# Engineering a nanobody against ribosomal protein S12

The target was 40S ribosomal protein S12 from Piroplasmida, or possibly one domain of it: MAEDGSPEVINYMDEDEHVTDLSTAIQKVLLFSLSHGGLVRGLHEVAKALDSKTAQVCFLSKGCSEPAYVKLVQALCKEHSIPLIETDVDSKTLGQWSGLCKYDIEGKPRKIVGATSVAVKDFGEESEALVFLQKHISKLKK

The starting binder was a nanobody (VHH): EVQLVESGGGLVQAGGSLRLSCVASGISIEDHLLAWYRQPPGNERDWVATIVGGYTAYADSVKGRFTVSRDNAKNTLYLQMNSLEPEDTATYYCWDYEKKIWGQGTLVTVSS

The two are predicted to dock like this:
Amino acid sequence: MAEDGSPEVINYMDEDEHVTDLSTAIQKVLLFSLSHGGLVRGLHEVAKALDSKTAQVCFLSKGCSEPAYVKLVQALCKEHSIPLIETDVDSKTLGQWSGLCKYDIEGKPRKIVGATSVAVKDFGEESEALVFLQKHISKLKK
Amino acid sequence: EVQLVESGGGLVQAGGSLRLSCVASGISIEDHLLAWYRQPPGNERDWVATIVGGYTAYADSVKGRFTVSRDNAKNTLYLQMNSLEPEDTATYYCWDYEKKIWGQGTLVTVSS
């Protein structure tokens, strides 16, 4: 019986931090989703998850200068009623939080591949961060 | 040598149709995110439409009138423009996200 060998690029986050803002909630939600194999990264892969309605939420970096992709993501989320959270987190940081980086021996990021958007199919474990995020999402609906 | 070449622009009366083509050479556009932009005279370049895989999106000003499509066998991106209005007058550009390259543009003039 073989163990699944998932990619090893995992964002580190101090578990002792309380969730007091949206950015921290996003970071923790991405960590848990990545750990459960429920995180979708990549231009085509995100579009597919949105169109098939398998994504529960999508995060989009406001720092993106690529209107072509930003508009596609916005349209797909609207069409399929998927919550879209446009965040001030830049694409490099979003990529780092989504496991798109390599780390040096001190545990600091060495190479970061940016992500303009990421989608969550499976949140993994319930957490204070997920509760915070879900409250934020319900406010967007109002 | 990697190039995108637009064609199909011209003068057309309001209410008319045109089909723009963007032929890629030196690369395969299969699986690429591709887009059409336009630059009206004296204005900034505006997004028109995006296609990646089977997924498309359009600017509100062209939705329902314009259709973006792709023929991978011909390595060509298309923009079908129907019910043209004078406000559609612009130089139209195709853009490949993966290679970060633009075509040279094709001028569309819509007269009233």
């Amino acid at each position: 019986m073989a163990e699944d060998g998932s990619p090893e690029v995992i964002n580190y986050m101090d578990e002792d931090e309380h969730v007091t803002d949206l950015s921290t909630a996003i970071q923790k939600v991405l960590l848990f989703s990545l750990s459960h194999g429920g995180l979708v990264r990549g231009l085509h892969e995100v579009a597919k998850a949105l169109d098939s309605k398998t994504a529960q939420v999508c995060f989009l970096s406001k720092g993106c200068s690529e209107p072509a992709y930003v508009k596609l993501v916005q349209a797909l989320c609207k069409e399929h009623s998927i919550p879209l959270i446009e965040t001030d987190v830049d694409s490099k940081t979003l990529g780092q939080w989504s496991g798109l980086c390599k780390y040096d021996i001190e545990g600091k990021p060495r190479k970061i591949v940016g992500a303009t958007s990421v989608a969550v199919k499976d949140f993994g474990e319930e957490s204070e961060a997920l509760v915070f995020l879900q409250k934020h999402i319900s406010k967007l609906k109002k | 040598e990697v190039q995108l070449v637009e064609s199909g622009g011209g003068l057309v009366q309001a209410g008319g149709s045109l089909r723009l083509s963007c032929v890629a050479s030196g690369i395969s556009i299969e699986d690429h995110l591709l887009a059409w932009y336009r630059q009206p005279p004296g204005n900034e370049r505006d997004w028109v439409a995006t296609i990646v895989g089977g997924y498309t999106a359009y600017a509100d000003s062209v939705k329902g009138r314009f259709t973006v499509s792709r023929d991978n066998a011909k390595n060509t991106l298309y923009l079908q423009m129907n019910s043209l209005e004078p406000e559609d007058t612009a130089t139209y550009y195709c853009w490949d996200y993966e290679k970060k390259i633009w075509g040279q543009g094709t001028l569309v003039t819509v007269s009233s």

Residues are numbered sequentially along each chain, not by an antibody scheme. None of these nanobodies was made or assayed, and all structures and binding effects were computed.

The site was mostly helical. One stretch of the target supplied L43, H44, A47, K48 and D51, and another supplied P67, A68, Y69, K71, L72, A75 and L76, with E66 in an adjoining loop. In the starting model, binder L33 (CDR1), Y37 and W47 (framework) and T50 (CDR2) surrounded target A68. CDR2 extended over target L72 toward D51, while CDR3 lay against target E66. Each step was compared with the baseline, meaning the best design up to that point.

Step 1. K100→E was expected to leave affinity about the same. In the binder's CDR3, K100 only grazed target E66, and the glutamate found no lasting partner. Charge reversal probably mattered little so close to the edge of the interface. K100 was kept.

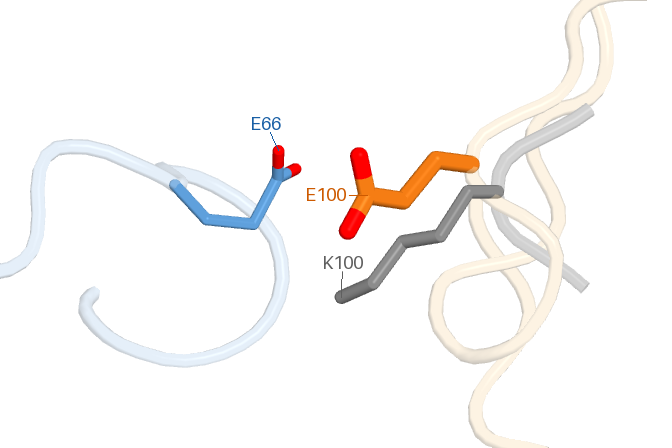
K100→E beside target E66, with the old side chain in gray, the new one in orange and the target in blue. Dashes in these pictures mark polar contacts in a single prediction; the text follows the consensus of the predictions, so the two can differ.

Step 2. L34→S was expected to enhance affinity. Neither leucine nor the smaller, polar serine at this CDR1 position touched the target consistently, so direct contacts did not explain the gain. The S34 variant became the baseline.

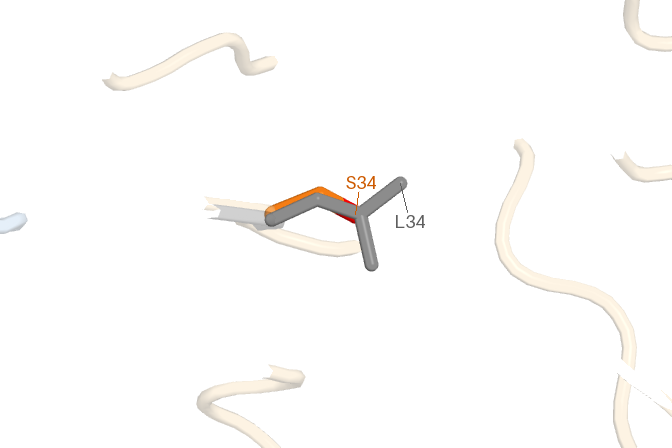
L34→S, with no target residue near enough to be drawn.

Step 3. Y97→F was expected to reduce affinity. Both rings at this CDR3 position rested against target L43 and E66. The substitution removed only a hydroxyl, which suggested that a polar group was useful near the acidic E66, although no lost contact showed this. Y97 stayed.

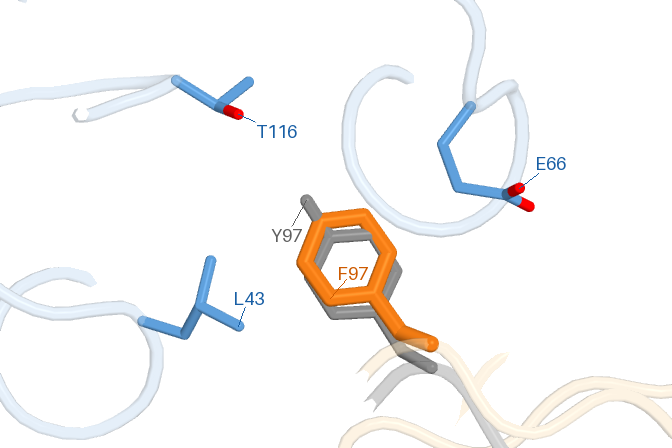
Y97→F with target L43, E66 and T116.

Step 4. Y55→F + W95→K was expected to reduce affinity greatly. In the baseline, Y55 of CDR2 lay across target A47, K48 and D51, while W95 of CDR3 leaned on target E66 and hydrogen-bonded to it. The variant could not be placed reliably on the target, so its contacts were unknown. Losing the tyrosine hydroxyl, trading the broad indole for a flexible chain, or both could have been responsible. Neither substitution was kept.

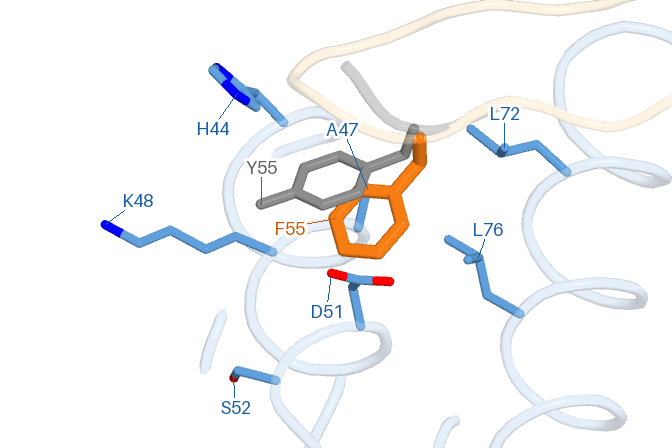
Y55→F, overlaid on the baseline pose, with target residues including A47, K48 and D51.

Step 5. L33→I was expected to reduce affinity sharply. The binder's leucine nestled among target L43, A68 and Y69, whereas the isoleucine variant gave no dependable binding geometry. The two residues are equal in size and similarly hydrophobic, so the fit probably depended on shape: isoleucine branches closer to the backbone. L33 was retained.

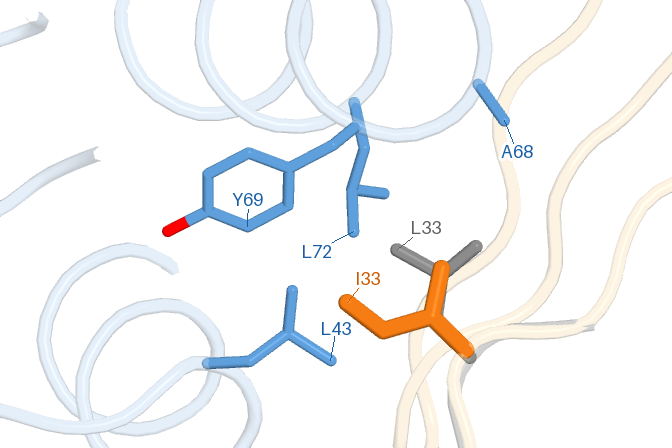
L33→I, overlaid on the baseline pose, with target L43, A68, Y69 and L72.

Step 6. Together, V52→F + Y55→R were expected to enhance affinity. In CDR2, valine had touched target H44 and L72, and the larger phenylalanine reached L43 and A47 as well. Arginine kept the tyrosine's contacts with target A47 and D51, exchanged K48 for L76, and formed a salt bridge with D51. Fuller hydrophobic coverage and charge pairing were both plausible causes, but their shares could not be separated. Both substitutions entered the baseline.

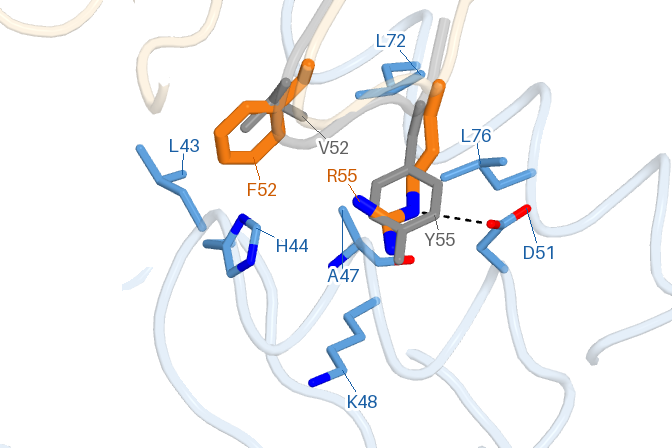
V52→F + Y55→R with target L43, H44, A47, K48, D51, L72 and L76.

Step 7. L33→I, repeated on the new baseline, was again expected to reduce affinity greatly. Leucine here contacted target A68 and Y69, and isoleucine once more left the nanobody's placement uncertain. The altered CDR2 evidently did not compensate, and L33 stayed.

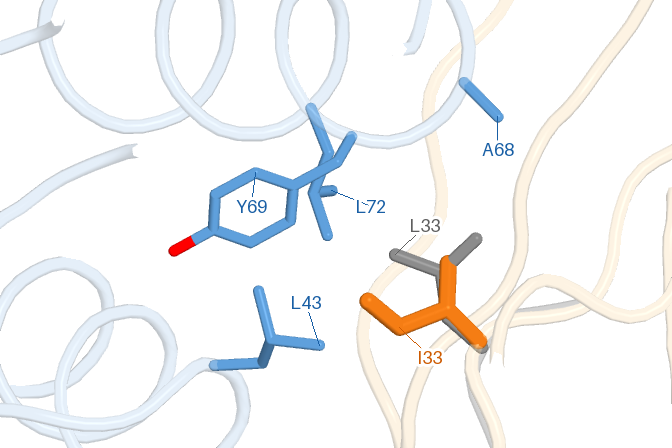
L33→I, laid onto the baseline pose, near target L43, A68, Y69 and L72.

Step 8. F52→P was expected to reduce affinity severely. The phenyl ring had spanned target L43, H44, A47 and L72, but no trustworthy complex emerged with proline. Proline offers less surface and restricts the backbone, so it may have both uncovered this patch and distorted CDR2. F52 was kept.

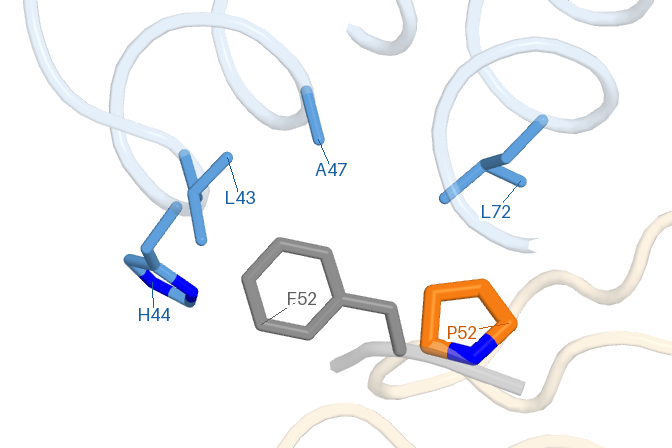
F52→P, overlaid on the baseline pose, with target L43, H44, A47 and L72.

Step 9. L33→A was expected to reduce affinity by a wide margin. Without leucine against target A68 and Y69, the model did not settle on a credible arrangement. A methyl group was probably too short to fill the space. Taken with the isoleucine results, this suggested that both reach and branching mattered, and L33 remained.

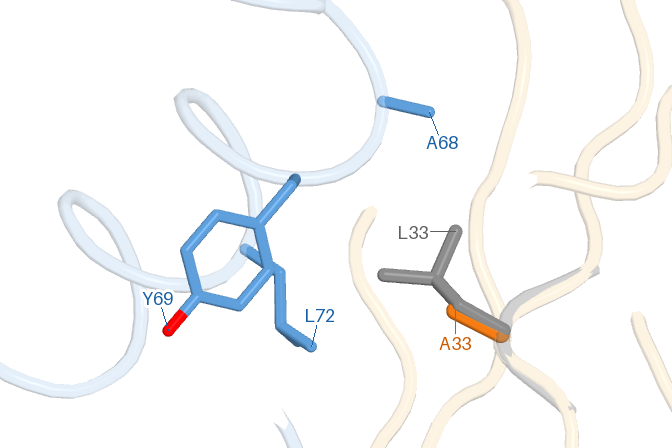
L33→A, overlaid on the baseline pose, with target A68, Y69 and L72.

Step 10. R55→Q was expected to reduce affinity greatly. Glutamine still touched target D51 and L76, but it lost A47 and offered D51 a neutral hydrogen bond in place of the salt bridge. Arginine's length and charge therefore seemed to serve this spot better than polarity alone. R55 was retained.

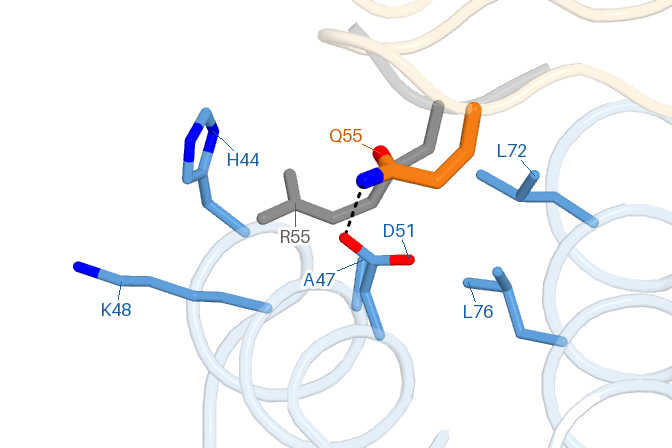
R55→Q with target residues including A47, D51 and L76.

Step 11. Y97→H was expected to enhance affinity. Tyrosine had lain against target L43 and E66, whereas histidine touched E66 and Y69 and hydrogen-bonded to E66. Elsewhere, binder Y37 lost a hydrogen bond to the same glutamate. The smaller ring may have placed a donor more favorably, in keeping with the poorer result for nonpolar phenylalanine. H97 joined the baseline.

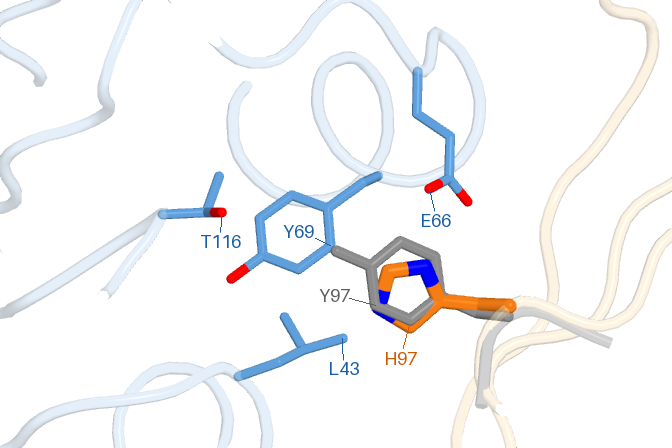
Y97→H with target L43, E66, Y69 and T116.

Step 12. H97→K was expected to reduce affinity. Lysine replaced histidine's hydrogen bond to target E66 with a salt bridge, kept target Y69 and reached target L43, while binder L33 lost its own contact with L43. That disturbance, or the cost of ordering a flexible chain, may have outweighed the charge pairing. H97 stayed.

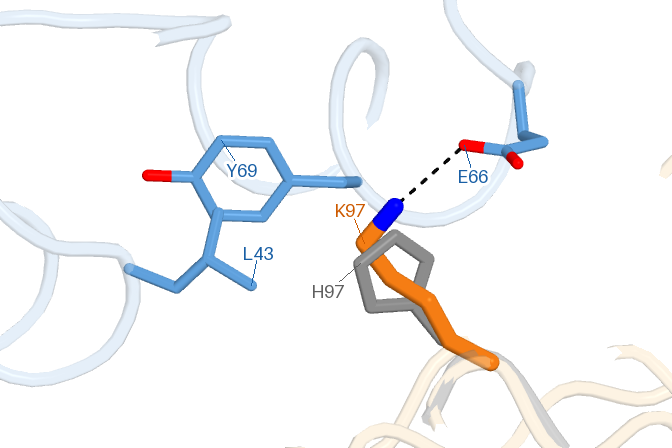
H97→K with target L43, E66 and Y69.

Step 13. T50→F was expected to reduce affinity drastically. Threonine had touched target A68 and L72 and hydrogen-bonded to the A68 backbone. Phenylalanine touched both and added target K71, but could not make the bond. Other binder residues changed partners too: L33 traded target A68 for L72, H97 gained target L43, and R55 lost its packing against target A47 and D51 while gaining a salt bridge with target E79. The bulky ring apparently shifted the interface, and the new contacts did not repay the losses. T50 was kept.

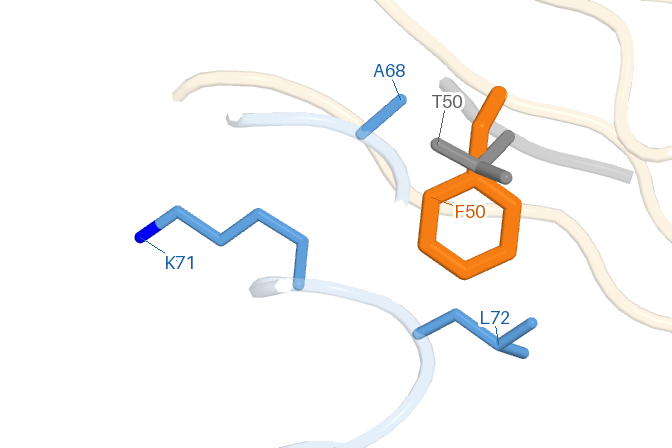
T50→F with target A68, K71 and L72.

Step 14. With K100→Q, expected affinity was essentially unchanged. Glutamine, like lysine, merely brushed target E66. Positive, negative and neutral side chains had now fared alike here, as would suit a peripheral position. The baseline kept K100.

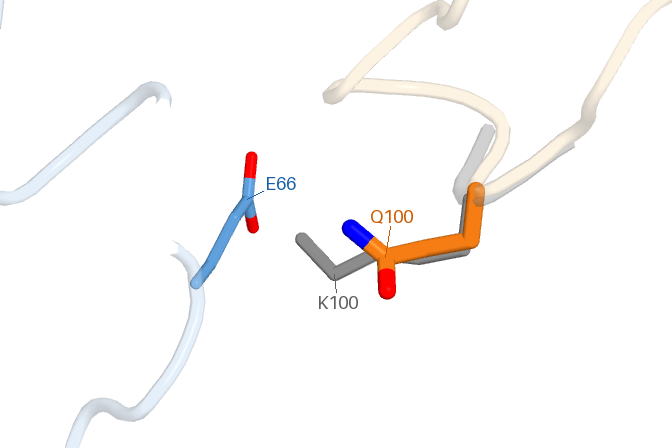
K100→Q beside target E66.

Step 15. F52→S was expected to reduce affinity. Serine hydrogen-bonded to target H44 but gave up the ring's coverage of L43, H44, A47 and L72. Binder E98 also gained a hydrogen bond to H44, while binder R55 lost target L76 and binder H97 exchanged target Y69 for L43. Added polar bonds seemed a poor replacement for burying this largely hydrophobic patch. F52 remained.

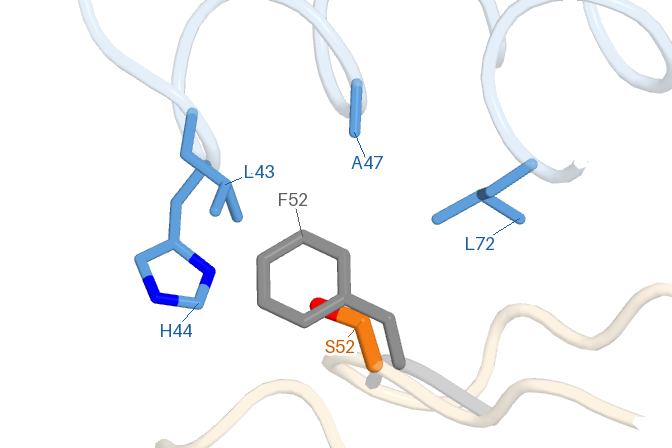
F52→S with target L43, H44, A47 and L72.

Step 16. G54→S was expected to have little effect on affinity. Neither residue made persistent contact with the target, and CDR2 apparently had room for a small side chain here. With no clear gain, G54 was kept.

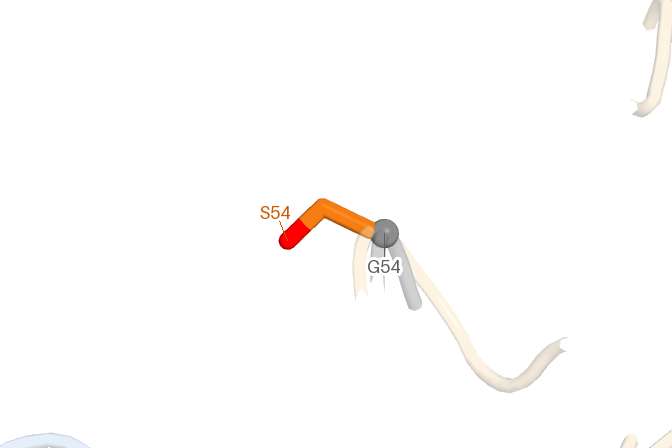
G54→S, with no target residue near enough to be drawn.

Step 17. W95→R was expected to reduce affinity greatly. Arginine stayed against target E66 and replaced tryptophan's hydrogen bond with a salt bridge, but binder H97 lost contact with target Y69. The rigid indole may have supported CDR3 in a way that a flexible, charged chain could not. This made W95→K a plausible contributor in step 4, without clearing Y55→F. W95 was retained.

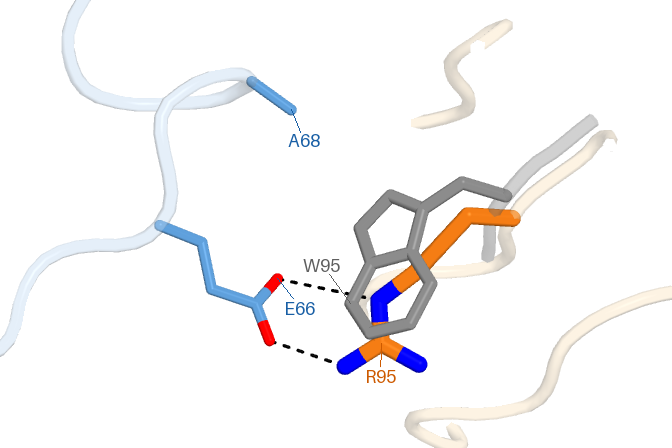
W95→R with target E66 and A68.

The best design overall was the baseline reached in step 11, carrying L34→S + V52→F + Y55→R + Y97→H. Together, these substitutions were expected to enhance affinity greatly over the starting nanobody, and the interface was modelled with confidence.

Its sequence was: EVQLVESGGGLVQAGGSLRLSCVASGISIEDHLSAWYRQPPGNERDWVATIFGGRTAYADSVKGRFTVSRDNAKNTLYLQMNSLEPEDTATYYCWDHEKKIWGQGTLVTVSS

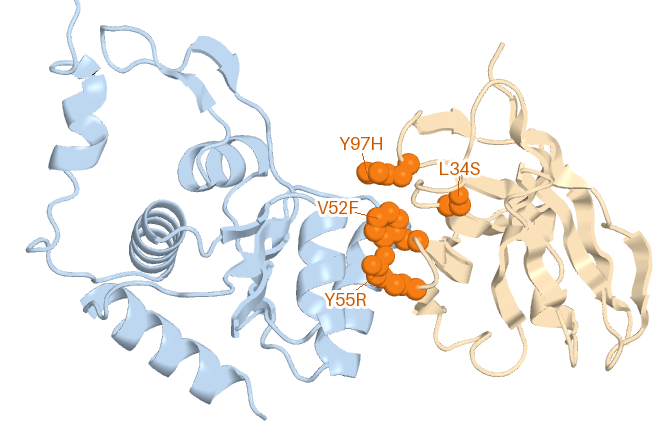
The whole final complex, with the target in pale blue, the binder in pale orange and the side chains that differ from the start as orange spheres.

The predictions favored a close fit around target A68. Binder L33 and T50 were central, with leucine preferred to isoleucine or alanine, and a small hydrogen-bonding threonine preferred to a bulky ring. Binder Y37 also bonded to the A68 backbone, W47 covered target P67, A68 and K71, A57 met target L72, and the D31 backbone bonded to target H44, although none of those positions was varied.

On one side of this center, the models favored a large hydrophobic ring at binder position 52, over target L43, H44, A47 and L72, together with a long, positive arginine at position 55 facing target D51. On the other side, they favored rings able to donate hydrogen bonds, binder W95 and H97, at target E66. Serine was preferred at binder position 34 for reasons the contacts did not reveal, and positions 54 and 100 were indifferent to the substitutions tried.

The predictions argued against proline or serine at binder position 52, glutamine at 55, phenylalanine at 97, and flexible positive side chains at 95 or 97. A new salt bridge or hydrogen bond was not enough to raise expected affinity when the surrounding fit suffered.